Antibody replacements against a Pseudonocardia endonuclease domain

The target is an endonuclease domain-containing protein from Pseudonocardia, possibly one domain of it: MVSGRVVDALVWADPRAGSPPETRLRLVLVLGGLPRPVPQHPVLDDARRTALWLDLAYPDHRLGIEYDGGGHFATPEAARADAGRHTRLVAAGWRVLRYTALDMHRRPDEIVAEVGQVLDHSRRDAAQRAVEIDSSR

The starting antibody Fv, with heavy (H:) and light (L:) chains each numbered sequentially, is: VH: EVQLVESGGGLVQPGGSLRLSCAASGFTDSNSHWHWVRQAPGKGLEWVAYITGNGLRKDYADSVKGRFTISADTSKNTAYLQMNSLRAEDTAVYYCARLEIIVEEPIRAGLSYWGQGTLVTVSS VL: DIQMTQSPSSLSASVGDRVTITCRASQDIYDDLAWYQQKPGKAPKLLIYSADSLESGVPSRFSGSGSGTDFTLTISSLQPEDFATYYCQQLYWASGTFGQGTKVEIK

All structures here are computer models, and every binding effect is predicted from them rather than measured.

What do H:P106V and L:D28E do to the starting design?

Result: Computed binding goes up sharply. In CDR-H3, H:Pro106 has no lasting contact, whereas valine rests against the target's Arg26 and Arg36 in a shifted pose. In CDR-L1, L:Asp28 sits near the like charge of target Asp60, which glutamate only grazes. Added packing and eased repulsion may both help. This becomes the working design, the baseline for comparison. (Residues without a prefix belong to the target.)

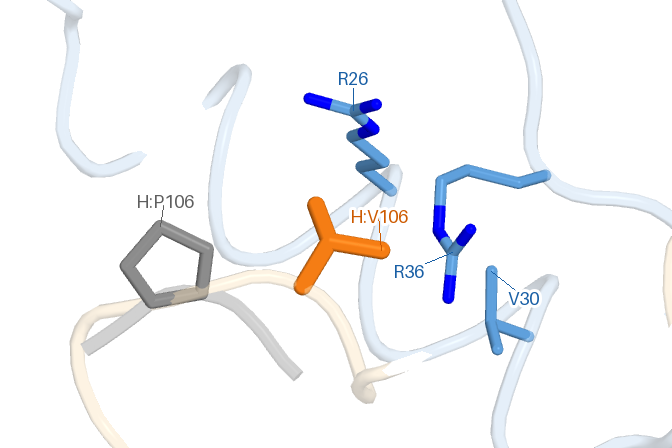
H:P106V beside Arg26, Val30 and Arg36, with the old side chain gray, the new one orange and target residues blue. These views use one predicted model apiece and draw its polar contacts as dashes; the text goes by what most predictions agree on, which may be fewer bonds.

What happens with H:T52Y and L:Y92P?

Result: The design scores far below the working design and is dropped. H:Thr52 in CDR-H2 normally lies against Gly32, and L:Tyr92 in CDR-L3 against Pro35. Tyrosine could crowd the first site, while proline removes an aromatic ring and constrains the backbone at the second. No reliable pose emerges to check either idea.

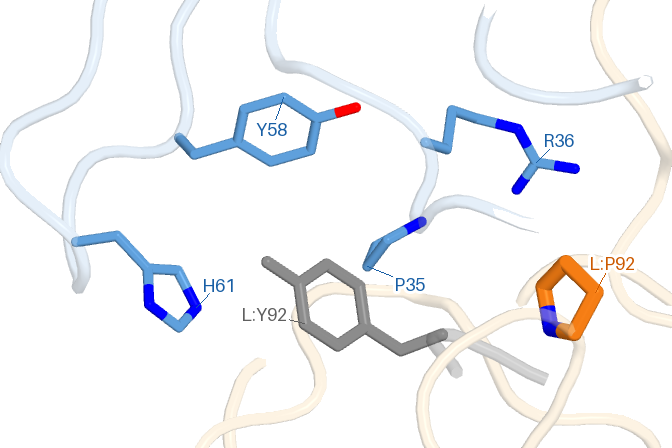
L:Y92P laid onto the earlier pose, near Pro35, Arg36, Tyr58 and His61.

How does H:E105A fare alongside L:Y92E?

Result: The predicted effect is strongly negative, so neither stays. The model cannot place this antibody with confidence. H:Glu105 only brushes Leu27 in the working design, so suspicion falls more on exchanging the ring against Pro35 for a charged side chain.

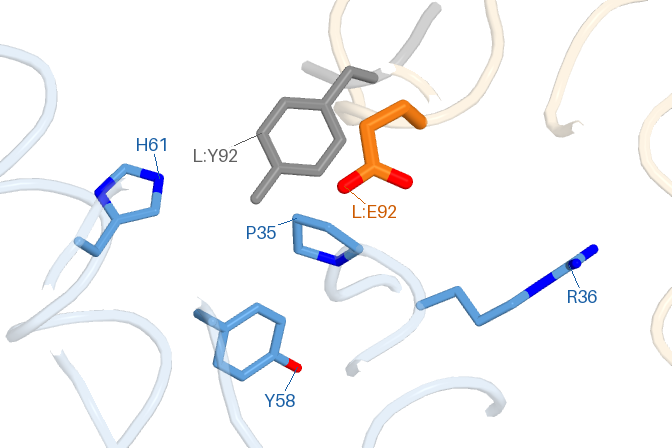
L:Y92E near Pro35, Arg36, Tyr58 and His61.

What follows from H:N54P with L:S95G?

Result: This pair is expected to reduce affinity and is set aside. H:Asn54 in CDR-H2 hydrogen-bonds to Asp109, and L:Ser95 in CDR-L3 to Arg123. Neither new side chain can do so. The pose moves, leaving proline just within reach of Gly4 and glycine without a partner. H:Glu105 picks up Thr23, but H:Val106 leaves Arg36. The missing hydrogen bonds plausibly contribute to the decline.

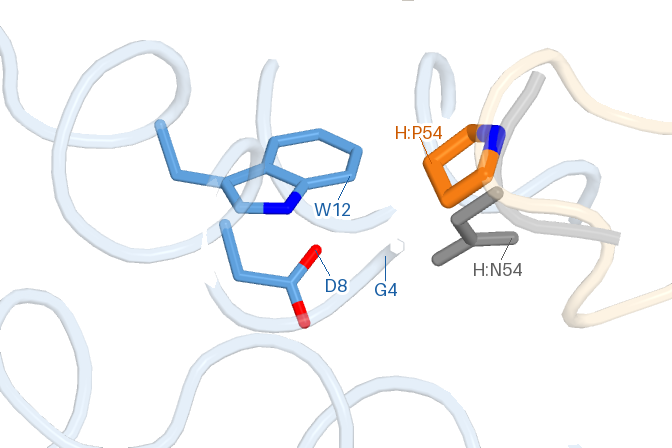
H:N54P near Gly4, Asp8 and Trp12, with the old binder laid onto the new pose.

What about H:H33Q together with L:Y92T?

Result: Computed binding drops steeply, and the working design stands. H:His33 in CDR-H1 hydrogen-bonds to the backbone of Val30 and Leu31. Glutamine may not reproduce that geometry, and threonine offers Pro35 much less surface than tyrosine. With no trustworthy pose, both explanations remain guesses.

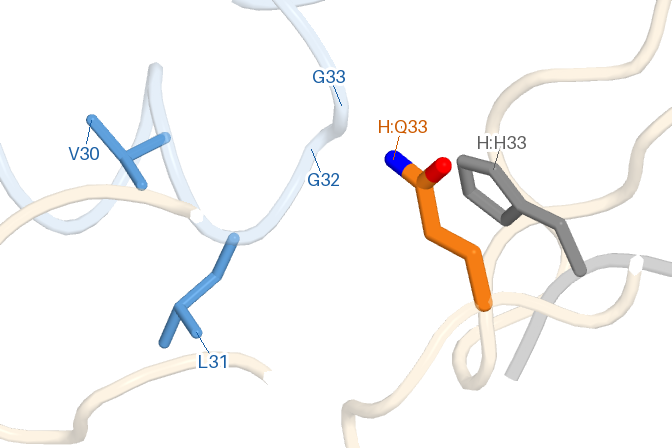
H:H33Q beside Val30, Leu31, Gly32 and Gly33.

And if H:H33Q is paired with L:Y30Q?

Result: The design scores below the working design and is discarded. H:Gln33 loses the histidine's backbone bonds and only skims Val30 and Gly33. In CDR-L1, L:Gln30 trades tyrosine's packing on Val38 for hydrogen bonds to the backbone and side chain of Arg36, apparently too little compensation. The milder decline suggests that L:Y92T did more harm than L:Y30Q on the same H:H33Q background.

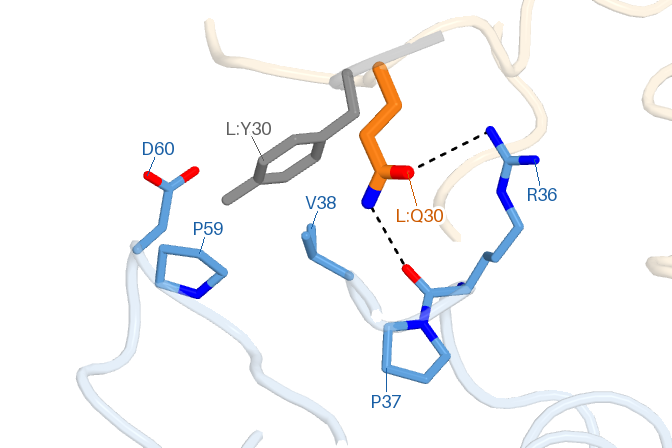
L:Y30Q near Arg36, Pro37, Val38, Pro59 and Asp60.

What is the effect of L:D32Q and L:S95L?

Result: It is predicted to be negative, and both are left behind. L:Asp32 in CDR-L1 forms a salt bridge with Arg36, whereas neutral glutamine merely lies against it. Leucine at L:95 gives up serine's hydrogen bond to Arg123. Each arginine thus loses a polar partner, which probably outweighs a new contact between H:Arg57 and Gly33.

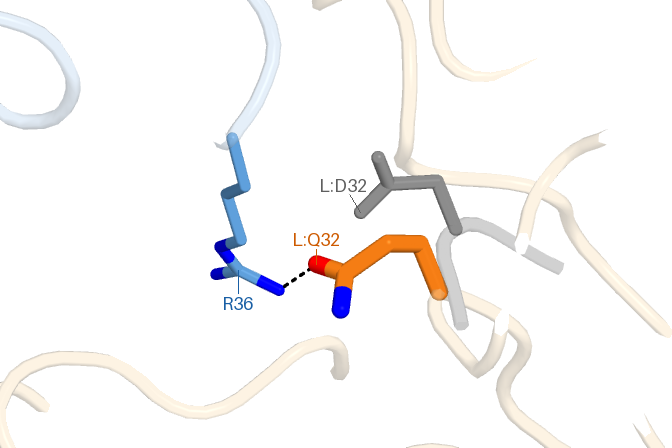
L:D32Q next to Arg36.

How do L:S50Y and L:Y92V compare with the working design?

Result: They score far below it and are not kept. Tyrosine at L:50 in CDR-L2 reaches Arg36, where serine had no regular contact, but L:Val92 makes only glancing contact with Pro35 and Arg36. The pose shifts. Four designs without a ring at L:92 have now fallen sharply, which implicates that position, although each carries a second replacement.

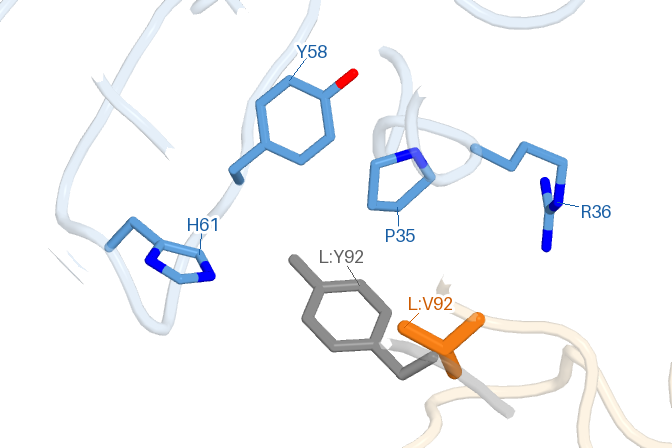
L:Y92V near Pro35, Arg36, Tyr58 and His61.

What comes of H:V106G with L:L91H?

Result: Computed binding is about unchanged, so the working design stays. Glycine gives up valine's packing on Arg26 and Arg36 and only brushes Leu27. Neither residue at L:91 in CDR-L3 holds a target contact. Valine's packing therefore looks dispensable, and the earlier gain may owe more to removing proline or to L:D28E.

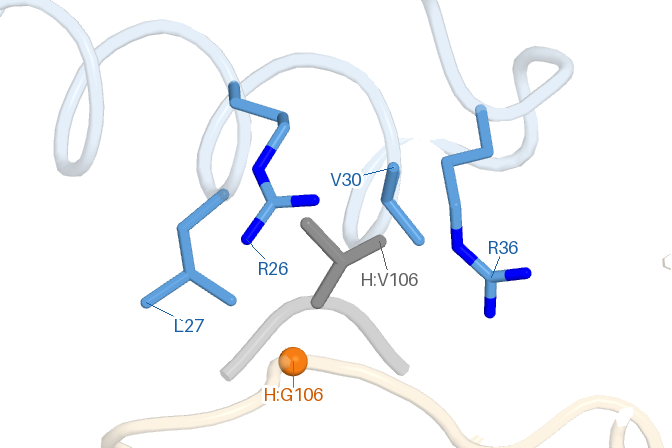
H:V106G near Arg26, Leu27, Val30 and Arg36.

What do H:S112D and L:S53T bring?

Result: They are expected to enhance affinity, and both enter the working design. Neither position, in CDR-H3 and CDR-L2 respectively, touches the target consistently before or after, so direct contacts do not explain the gain. It may come from the shifted pose: H:Asn54 bonds to the Leu31 backbone, H:Leu56 meets Val112 and H:Ile107 meets Arg36, while H:Val106 lets go of Arg36.

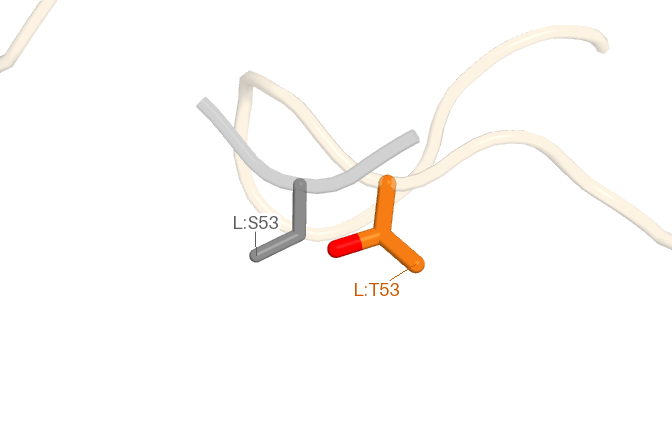
L:S53T, with no target residue close enough to draw.

Where do H:R108M and L:S95D take the design?

Result: Computed binding goes up, and this becomes the working design. L:Ser95 has only marginal contact with Arg123 in the preceding pose, but aspartate forms a salt bridge there, offering a complementary charge that glycine and leucine lacked. In CDR-H3, methionine grazes Val30 where arginine had no stable contact. As the pose adjusts, H:Ile101 gains Val30, H:Val103 gains Leu27 and H:Val106 gains Arg26, while H:Ile107 leaves Arg36. The salt bridge and the added helix packing may share the credit.

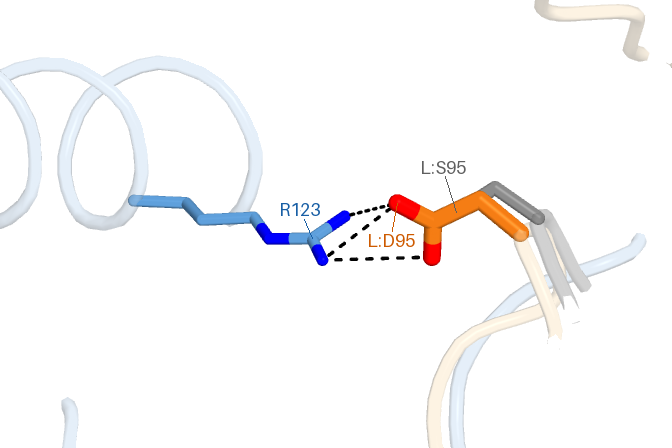
L:S95D next to Arg123.

What happens with H:V103R and L:E28N?

Result: The design scores about level with the working design and is not adopted. Arginine keeps valine's contact with Leu27 and adds Leu31, presumably through its long hydrocarbon stem. Asparagine at L:28 stays as peripheral to Asp60 as glutamate, while L:Tyr30 gains a hydrogen bond to that residue. These additions bring no clear predicted benefit.

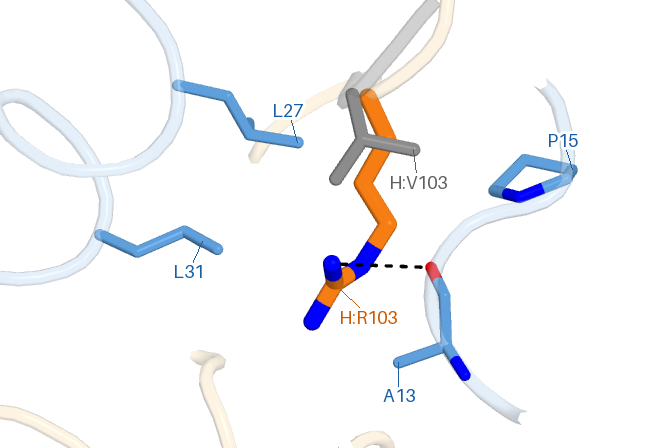
H:V103R near Ala13, Pro15, Leu27 and Leu31, with the old binder laid onto the new pose.

How does the pair H:L56F and L:Y92H do?

Result: The predicted effect is roughly neutral, and neither is carried forward. Phenylalanine in CDR-H2 retains leucine's contacts with Asp109 and Val112 and extends to Gly32 and Pro108. Histidine, unlike the other replacements at L:92, still lies against Pro35. A flat aromatic ring may be what this proline needs, though phenylalanine could be masking some cost.

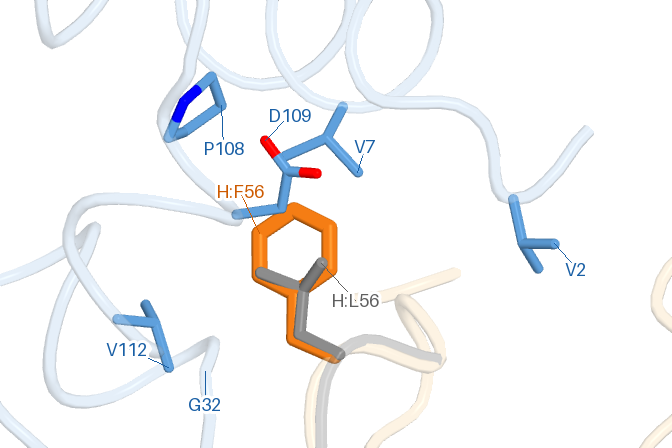
H:L56F near Gly32, Pro108, Asp109 and Val112, with the old binder laid onto the new pose.

What about L:E28K combined with L:D32Y?

Result: Computed binding goes down, so the pair is rejected. Lysine turns a faint contact with Asp60 into a salt bridge. Tyrosine packs against Arg36 and hydrogen-bonds to it, but the aspartate's salt bridge is gone. Together with the L:D32Q design, this suggests that a negative charge at L:32 is worth more than neutral contacts.

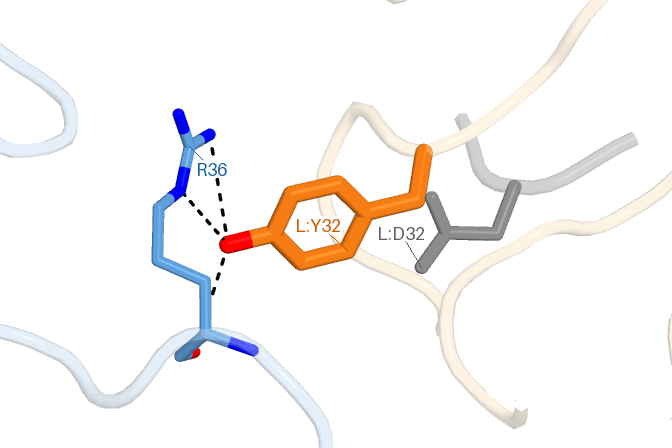
L:D32Y next to Arg36.

What changes with H:I101Y and H:E105Q?

Result: These CDR-H3 replacements are expected to reduce affinity and are not retained. Tyrosine keeps isoleucine's packing on Val30 and Leu31 and adds a hydrogen bond to the Val30 backbone. H:Gln105 bonds through its backbone to Arg26, which glutamate only skimmed. H:Val106 loses Arg36, but it also does so in designs that hold up, so the contacts leave the decline unexplained. Extra bulk or the lost negative charge could be responsible.

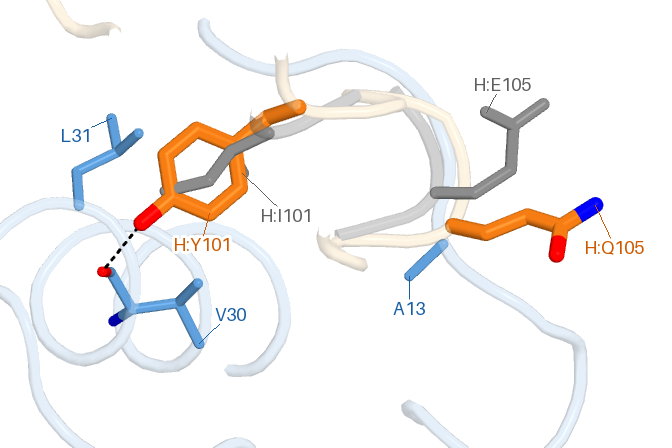
H:I101Y and H:E105Q, shown with Ala13, Val30 and Leu31.

What do H:L56A and H:I101W do?

Result: The predicted effect is strongly negative, and the working design is unchanged. Alanine still touches Asp109 but loses Val112, which both leucine and phenylalanine reach. Tryptophan stays on Val30 and Leu31, yet the pose shifts: H:Asn54 swaps the Leu31 backbone for Asp109, H:His33 bonds to that backbone, and H:Val103 meets Trp12. Too little side chain at H:56, too much at H:101, or both could account for the fall.

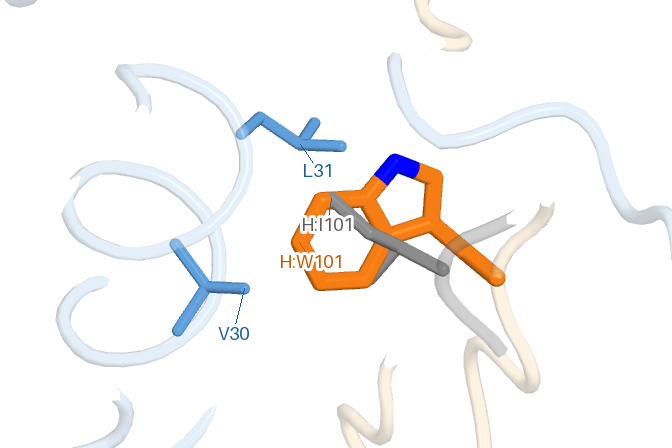
H:I101W beside Val30 and Leu31, with the old binder laid onto the new pose.

The best design overall carries H:P106V, H:R108M, H:S112D, L:D28E, L:S53T and L:S95D. It scores far above the start, with a confidently modelled interface: VH: EVQLVESGGGLVQPGGSLRLSCAASGFTDSNSHWHWVRQAPGKGLEWVAYITGNGLRKDYADSVKGRFTISADTSKNTAYLQMNSLRAEDTAVYYCARLEIIVEEVIMAGLDYWGQGTLVTVSS VL: DIQMTQSPSSLSASVGDRVTITCRASQEIYDDLAWYQQKPGKAPKLLIYSADTLESGVPSRFSGSGSGTDFTLTISSLQPEDFATYYCQQLYWADGTFGQGTKVEIK

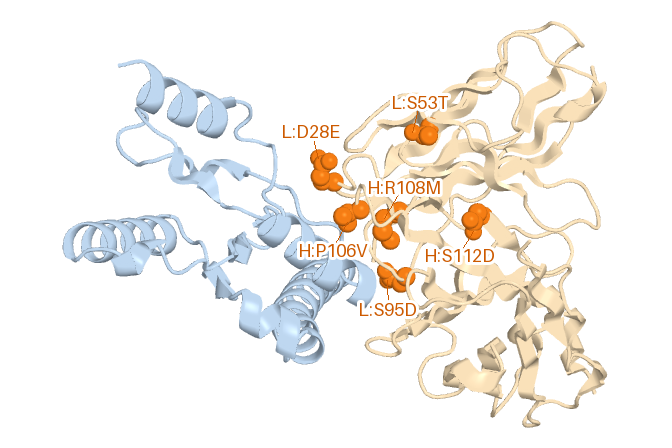
The final complex, with the target pale blue, the binder pale orange and side chains that differ from the start as orange spheres.

What does this target want from a binder? Since the replacements came in pairs, the lessons for single positions are inferences. The predictions favor acidic partners for two target arginines: L:Asp31 and L:Asp32 for Arg36, and L:Asp95 for Arg123. H:Arg57 supplies the opposite charge to Asp120 and packs on Leu34 and Val112. They also favor aromatic rings along the target's loop, with tyrosine or perhaps histidine at L:92 on Pro35, L:Trp93 beside it and L:Tyr30 on Val38.

On the helix bearing Leu27, Val30 and Leu31, the models favor the aliphatic H:Ile101, H:Val103 and H:Val106, though the latter two appear tolerant of change. H:His33, H:Thr52 and H:Asn54 are best kept around Leu31 and Gly32, and H:56 suits a hydrophobic side chain long enough to reach Val112.

The predictions disfavor removing the ring at L:92, neutralizing L:32, putting glycine or leucine at L:95, shrinking H:56 and placing a bulky aromatic at H:101. Extra contacts alone are no assurance of better computed binding.